Q: How does an antibody grip a site that mixes charged side chains, hydrophobic patches and exposed strand backbone? The target is a NIPSNAP family protein from Micrococcales.

Target: MTSELRTYTATPGKMDALMARFRDHTINLFIEHNMKSLGYWTPVGSPEVLIYLLEHDGDPKANWAAFGTDQRWIDTKAASETEGSLTAKIEAVLLEATDLYPLAEAK

Starting Fv: VH: QVQLQESGPGLVKPSETLSLTCAVSGYSISSLYSWGWIRQPPGKGLEWIGSIGYDWDTYYNPSLKSRVTISVDTSKNQFSLKLSSVTAADTAVYYCAGGESLFYYFDNWGQGTLVTVSS VL: QSVLTQPPSVSAAPGQKVTISCSGSSSNIGYFDVSWYQQLPGTAPKLLIYDSNMRASGIPDRFSGSKSGTSATLGITGLQTGDEADYYCGTGALGLRIVFGGGTKLEIK

Modelled complex:
């Protein structure tokens, strides 16, 4: 399994809309495409930044291709972005697990 | 080491669609996070056309957005550019490029291919 | 029309140093890191600097980058005749765009 850390900076004034799209649509679509959400955060003092961690079952590129070509996502993104992108900046990194402290059964 | 090579017609007629392909070879394509097209009119500067991330999101220069499509053919390890309704202003050297950043810079560039729009 | 402003040219003697400026705004350099590219005559651009101050693989440490506010600077020390090229800054901009400067021609005299 591969994890993925994603950091989104919302377009000014669009953070509520960005979070609503995740809440109402994106998170559920992730689940259907083998992408399990491990958590969603804002950095302390940066309420316009959304950081989230995914766990991929299988190949991340295949999962993203299935998600990105899903008509429900295509329609949702288009409908939510008629006045421009909700996201001003995106960063992503794919992560390989180490044996230091496994996520699933931390003790 | 990733290698990128542009291919396609060097001459396109006005009002037609410019179509280019970038062949990716060498190391695994999964080591690159984004794929993009940049053009440079003769004697002028660089203009970003658009990019596609490994997450299949597409990003287009707003000045070109209505005319641009970028797509990936995973079976051929290639990505492509279509630019519709071309005019002489679209004459340029076209570069394909890839980056380890999802979006913001490119560390692997093709050699470039000149596309001339002329009747 | 470049969103980022660079001087059209700079010149210096071999062995000397030069700086190339890149001026933007709060919607691009003020928000995003800057990259720098070298384009030798007749060739594709080559990445020199990413994340404003990190050298790309294989780039010697006489190339350096910095960013302050809405401006960025490329520094080149120990100038060699092979450094004669066009230099472009690039960065992200609000609205998921990439923008470039107009380019700076470096002449080695």
């Amino acid at each position: 399994m591969t994890s993925e850390l994603r950091t989104y900076t919302a377009t000014p004034g669009k953070m509520d809309a960005l979070m609503a799209r995740f809440r109402d649509h994106t998170i559920n679509l992730f689940i259907e495409h083998n992408m399990k959400s491990l958590g969603y955060w804002t950095p302390v003092g940066s309420p316009e930044v959304l950081i989230y961690l995914l766990e991929h079952d299988g190949d991340p590129k295949a999962n993203w291709a299935a998600f990105g070509t899903d008509q429900r996502w295509i329609d949702t993104k288009a409908a939510s972005e008629t006045e421009g992108s909700l996201t001003a900046k995106i960063e992503a990194v794919l992560l390989e697990a180490t044996d230091l402290y496994p996520l699933a059964e931390a003790k | 080491q990733v290698q990128l090579q542009e291919s396609g017609p060097g001459l396109v007629k006005p009002s037609e669609t410019l179509s280019l392909t970038c062949a990716v070879s060498g190391y695994s394509i999964s080591s690159l996070y984004s794929w993009g097209w940049i053009r440079q009119p003769p004697g002028k500067g660089l203009e970003w056309i658009g990019s596609i991330g490994y997450d299949w999101d597409t990003y287009y220069n707003p000045s070109l957005k209505s005319r641009v499509t970028i797509s990936v053919d995973t079976s051929k390890n290639q990505f492509s550019l279509k630019l519709s309704s071309v005019t002489a202003a679209d004459t340029a050297v076209y570069y394909c490029a890839g980056g380890e950043s999802l979006f913001y810079y490119f560390d692997n560039w093709g050699q470039g291919t000149l596309v001339t729009v002329s009747s | 029309q470049s969103v980022l402003t660079q001087p059209p040219s700079v010149s210096a003697a071999p062995g000397q140093k030069v700086t190339i400026s890149c001026s933007g705004s709060s919607s691009n350099i003020g928000y995003f890191d800057v990259s720098w590219y070298q384009q030798l005559p007749g060739t594709a651009p080559k990445l020199l600097i990413y994340d404003s101050n990190m050298r790309a693989s294989g780039i010697p440490d006489r190339f350096s980058g910095s960013k302050s506010g809405t401006s960025a600077t490329l520094g080149i020390t120990g100038l060699q005749t092979g450094d004669e090229a066009d230099y472009y800054c690039g960065t992200g901009a609000l609205g998921l765009r990439i923008v470039f400067g107009g380019g700076t021609k470096l002449e080695i005299k």

A: It has to match charges, cover nonpolar surface and satisfy the polar groups it buries. All structures and binding effects here are computed, not measured. Numbering is sequential along each chain; HC and LC mark the binder's heavy and light chains, and unmarked residues are the target's.

Q: The first round changes LC Tyr31, which rests on Thr9, to Phe. Does the variant lose or gain affinity?

A: Neither, by prediction, so the start remains the running best. Phe still meets Thr9, and its backbone hydrogen-bonds to Lys89. The hydroxyl seems dispensable.

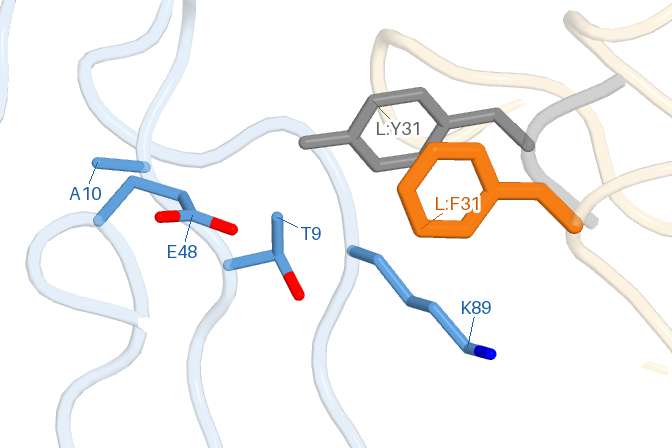
LC Tyr31 to Phe near Thr9 and Lys89, with the old side chain gray, the new orange and target residues blue. Throughout, dashed lines are the polar contacts of just the one model drawn; a bond that most other predictions lack is treated as absent in the text.

Q: HC Asp55, which salt-bridges Arg6 and touches Trp64, becomes Ser, while LC Phe32, against Lys89, becomes Met. Is this a poorer binder?

A: Yes, far poorer in prediction, with no reliable pose. Losing either the charge pair or the ring could be responsible.

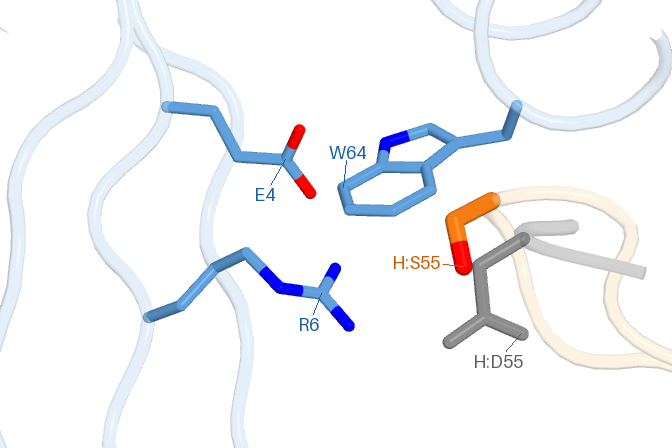
HC Asp55 to Ser near Arg6 and Trp64.

Q: LC Tyr31 touches Thr9, and LC Leu96 lies along Thr87 to Ile90. True or false: mutating them to Phe and Glu, respectively, strengthens binding.

A: True, predicted binding improves, and both are kept. Phe reaches Thr9, Pro12 and Ala88, while Glu has no stable partner. HC Tyr59 gains a hydrogen bond to Thr87, HC Tyr104 bonds to Ala88's backbone, and HC Asp55 packs against Arg6. Since Phe alone is neutral, Glu or the combination probably accounts for the gain.

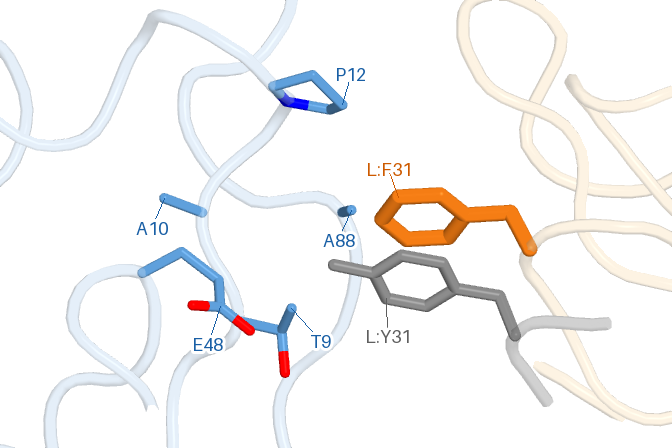
LC Tyr31 to Phe near Thr9, Pro12 and Ala88.

Q: HC Leu102 contacts Ile90 and Glu91; LC Arg97 hydrogen-bonds to the backbone of Thr87 and Ala88. Would you expect Asn at both to help?

A: No, it should greatly hinder engagement. HC Asn102 only grazes Ile90, LC Asn97 holds nothing steadily, and contacts with Lys61 and Arg6 diminish. Asn may be too polar for the first position and too short for the second.

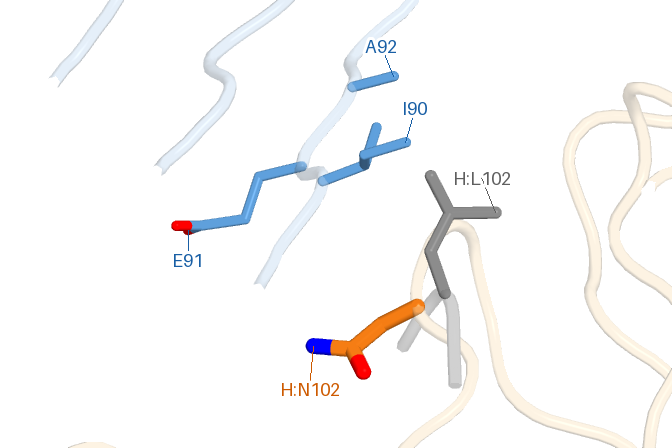
HC Leu102 to Asn near Ile90 and Glu91.

Q: HC Tyr33, against Ala92, becomes Leu, and LC Phe32, now against Ala88, becomes Tyr. Is affinity lost or gained?

A: Predicted affinity rises, making this the running best. HC Leu33 makes no lasting contact and HC Ser30 stops packing against Lys61, but LC Tyr32 keeps the Ala88 packing and hydrogen-bonds to its backbone. That bond plausibly helps, though neither mutation is isolated.

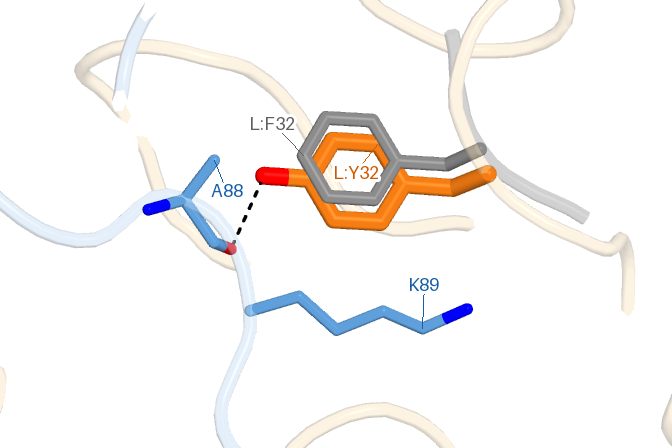
LC Phe32 to Tyr near Ala88 and Lys89.

Q: Does changing that Ala88 partner, LC Tyr32, to Ser make a poorer binder?

A: Yes, a much poorer one as modelled, and its placement is uncertain. Ser retains a hydroxyl but presumably lacks the ring's reach and packing surface.

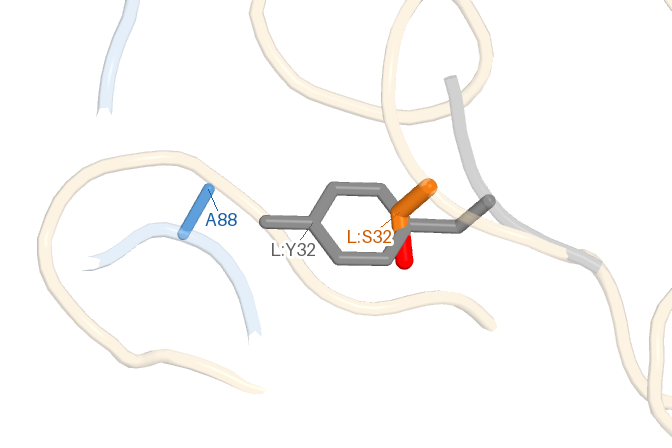
LC Tyr32 to Ser near Ala88.

Q: HC Leu32, brushing Lys61, becomes Thr, and HC Asp55, on Arg6 and Trp64, becomes Glu. True or false: binding strengthens.

A: False; computed binding gets far weaker, and no dependable pose emerges. Glu preserves the charge, so its extra length may fit badly, but Thr could also be responsible.

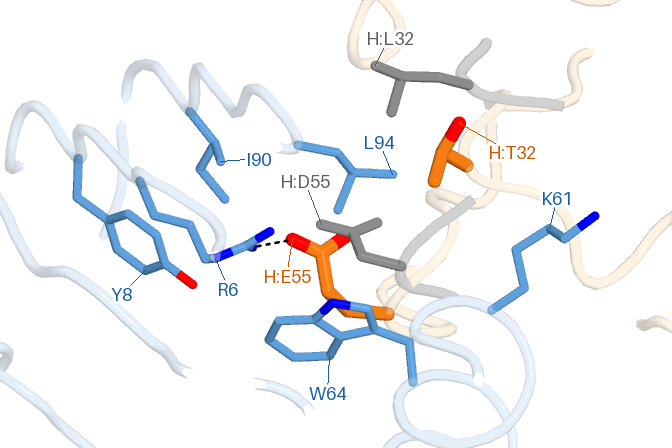
HC Asp55 to Glu and HC Leu32 to Thr near Arg6, Lys61 and Trp64.

Q: Would HC Asp55 to Ser, at that same Arg6 salt bridge, help if HC Leu102, on Ile90, becomes Ile?

A: No, engagement should suffer badly. Ile still meets Ile90 and Ser touches Trp64, but the Arg6 bridge disappears, as does that between HC Asp57 and Lys77. Lost charge pairing seems the likelier cause, despite fresh packing elsewhere on Leu94.

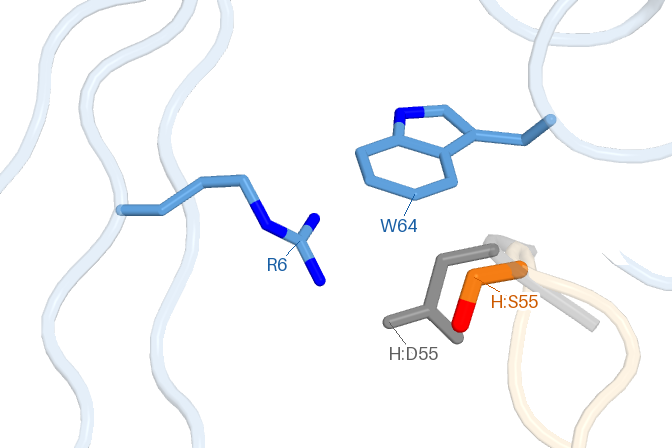
HC Asp55 to Ser near Arg6 and Trp64.

Q: HC Ser30, whose backbone bonds to Lys61, becomes Ala; LC Phe31, covering Thr9, Pro12 and Ala88, becomes Leu. Does affinity rise or fall?

A: It falls sharply in prediction, leaving no trustworthy pose. Ala can still make backbone bonds, so suspicion leans toward the lost ring.

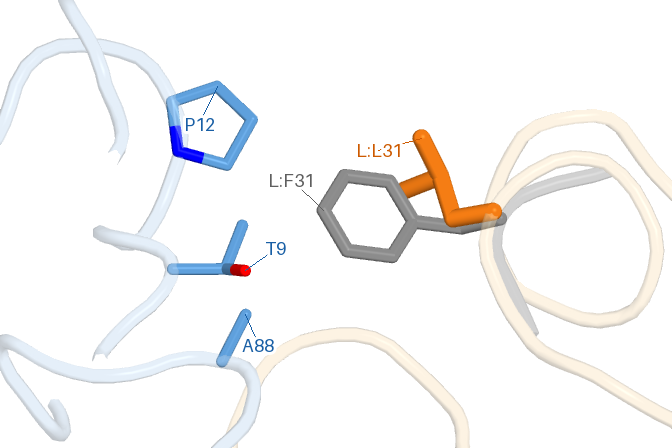
LC Phe31 to Leu near Thr9, Pro12 and Ala88.

Q: LC Arg97 bonds to the backbone of Thr87 and Ala88. Is the variant with Pro there a poorer binder?

A: Yes, it is predicted to be poorer. Pro makes no persistent contact, probably because it lacks Arg's reach and hydrogen-bond donors.

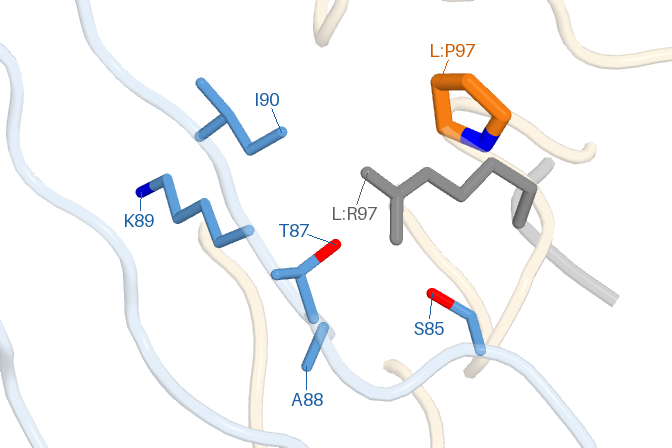
LC Arg97 to Pro near Thr87 and Ala88.

Q: HC Tyr54 hydrogen-bonds to Glu4 and Arg6 and lies against Lys61, Trp64 and Ala92. It becomes Glu, while HC Leu32, grazing Lys61, becomes Trp. True or false: this strengthens binding.

A: False; modelled binding is far weaker, without a credible pose. Glu removes the ring and may repel Glu4, while bulky Trp could add crowding.

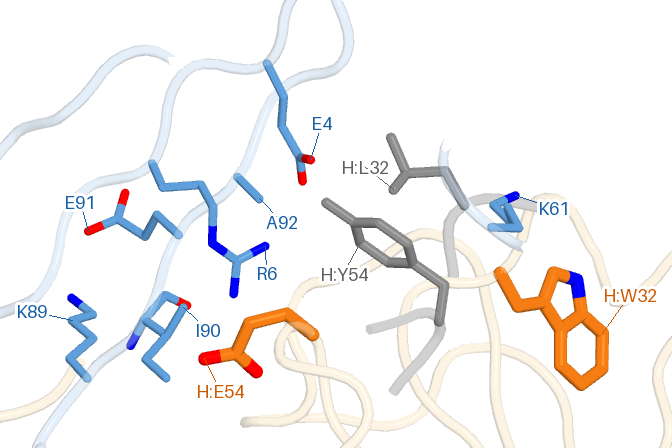
HC Tyr54 to Glu and HC Leu32 to Trp, overlaid on the earlier pose near Glu4, Arg6 and Lys61.

Q: HC Ile29 has no regular contact with the target. Would you expect Asp there to help?

A: Yes, it should, and it joins the running best. Asp has no steady partner either, and LC Arg97 loses its Ala88 bond, so the contacts do not explain the gain.

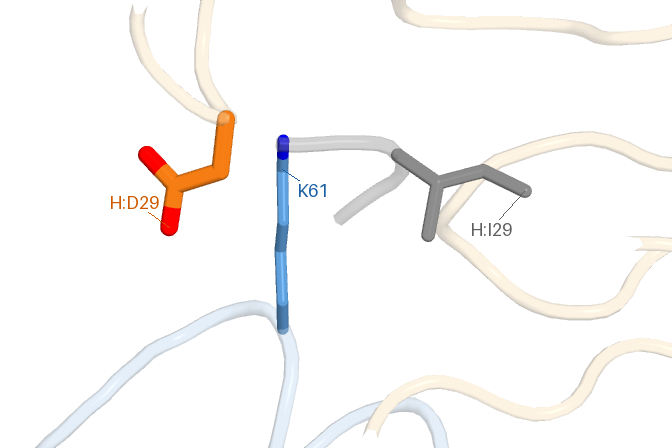
HC Ile29 to Asp near Lys61, with the old binder overlaid on the new pose.

Q: HC Asp55 and HC Asp57 pair with Arg6 and Lys77. Do Leu and Lys, respectively, cost or add affinity?

A: They cost a great deal of predicted affinity, and the pose is unresolved. Neither can form those salt bridges, and the new Lys may repel Lys77.

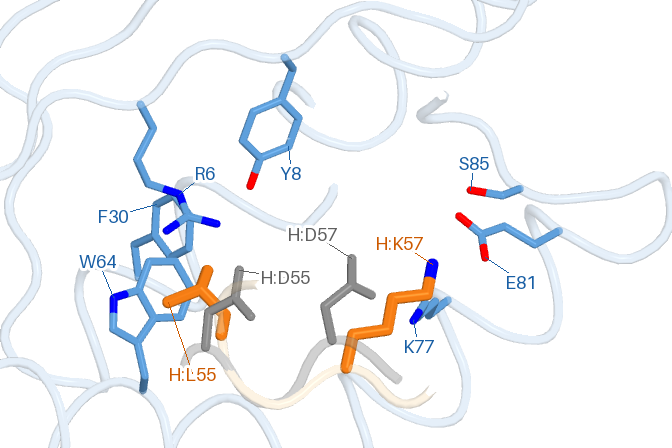
HC Asp55 to Leu and HC Asp57 to Lys, overlaid on the earlier pose near Arg6 and Lys77.

Q: HC Tyr54, bonded to Glu4 and Arg6, becomes Arg; HC Tyr59, bonded to Thr87, becomes Gln. Is this poorer than the running best?

A: Yes, it is expected to bind less well. Arg merely brushes Trp64, and Gln skims Lys77 and Ser85. New packing of HC Leu102 against Glu91 apparently cannot replace the tyrosines' contacts.

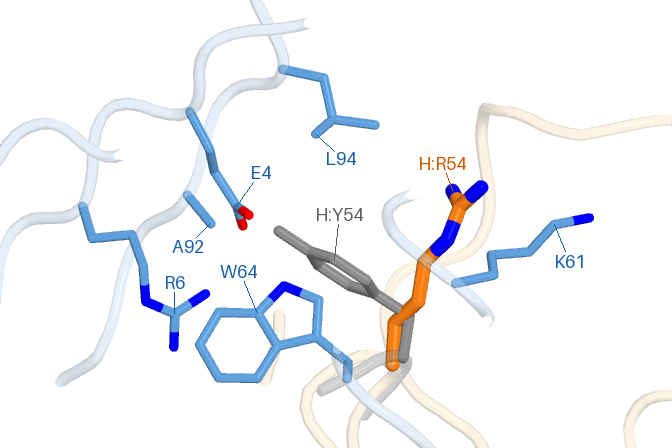
HC Tyr54 to Arg near Glu4, Arg6 and Trp64.

Q: LC Leu94, on Pro12, becomes Phe, and LC Arg97, bonded to Thr87's backbone, becomes Ile. True or false: binding improves.

A: False; predicted binding weakens. Phe touches Pro12 and Ala88, and LC Glu96 gains bonds to Ser85 and Thr87, but Ile finds no stable contact and HC Tyr59 loses its Thr87 bond. As with Pro, removing Arg may be the cost.

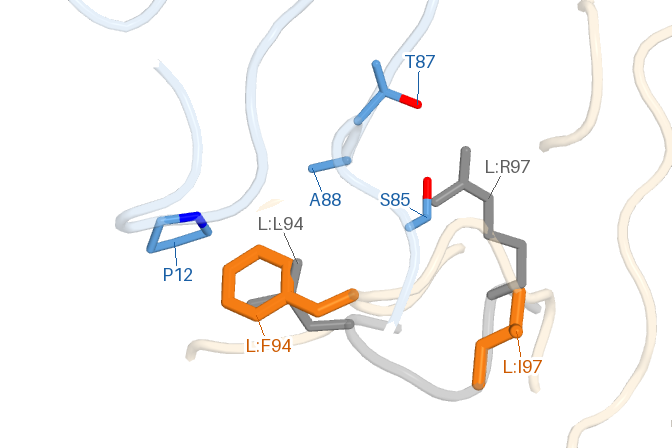
LC Leu94 to Phe and LC Arg97 to Ile near Pro12, Thr87 and Ala88.

Q: HC Phe103, without a steady target contact, becomes Tyr; LC Phe31, spanning Thr9, Pro12, Ala88 and Lys89, becomes Leu. Should that help?

A: No, it should hinder engagement. Neither new residue holds the target, although LC Arg97 gains hydrogen bonds. Again, Leu seems unable to cover the patch as a ring does.

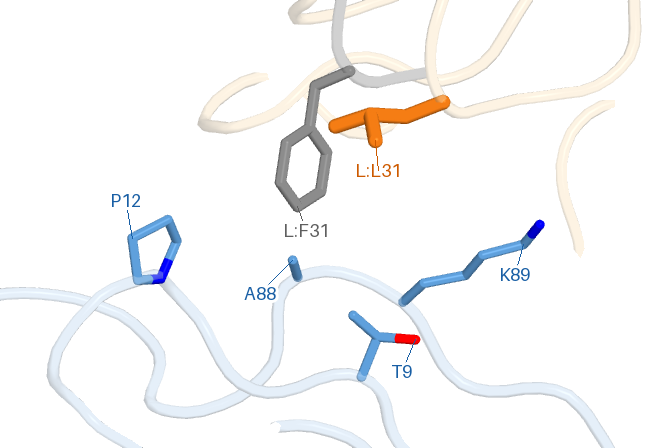
LC Phe31 to Leu near Thr9, Pro12, Ala88 and Lys89.

Q: HC Tyr54, amid Glu4, Arg6 and Trp64, becomes Val; HC Tyr104, bonded to the backbone of Ala88 and Lys89, becomes Asn. Is affinity lost or gained?

A: The computed loss is large. The pose shifts, Val meets Ile90, Asn disengages, the Arg6 salt bridge breaks, and LC Glu96 approaches like-charged Glu81. One or both tyrosines probably help orient the binder.

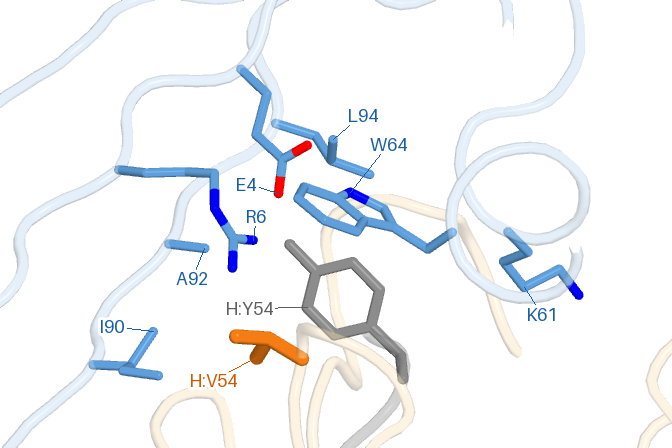
HC Tyr54 to Val near Glu4, Arg6, Trp64 and Ile90.

Q: Which design is best overall?

A: The one carrying HC Ile29 to Asp, HC Tyr33 to Leu, LC Tyr31 to Phe, LC Phe32 to Tyr and LC Leu96 to Glu. It is predicted to bind far better than the start, with a confidently modelled interface.

Final Fv: VH: QVQLQESGPGLVKPSETLSLTCAVSGYSDSSLLSWGWIRQPPGKGLEWIGSIGYDWDTYYNPSLKSRVTISVDTSKNQFSLKLSSVTAADTAVYYCAGGESLFYYFDNWGQGTLVTVSS VL: QSVLTQPPSVSAAPGQKVTISCSGSSSNIGFYDVSWYQQLPGTAPKLLIYDSNMRASGIPDRFSGSKSGTSATLGITGLQTGDEADYYCGTGALGERIVFGGGTKLEIK

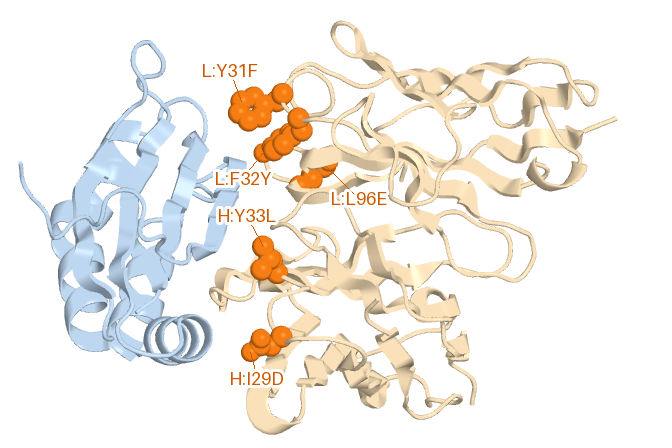
The final complex, with the target pale blue, the binder pale orange and changed side chains as orange spheres.

Q: What does this target want from a binder?

A: The predictions favor Tyr at HC 54, bonding to Glu4 and Arg6 while covering Trp64, and short acids at HC 55 and HC 57, facing Arg6 and Lys77. Along Thr87 to Lys89, they favor long hydrogen-bond donors: HC Tyr59, HC Tyr104, LC Tyr32 and LC Arg97. Nonpolar cover comes from an aromatic ring at LC 31, HC Leu102 on Ile90 and LC Leu94 on Pro12. HC Asp29 is favored too, for unclear reasons.

They argue against removing those acids, replacing the contacting rings with smaller or charged side chains, and losing the donors that reach the target's backbone. Many mutations come in pairs, so their individual contributions remain inferences.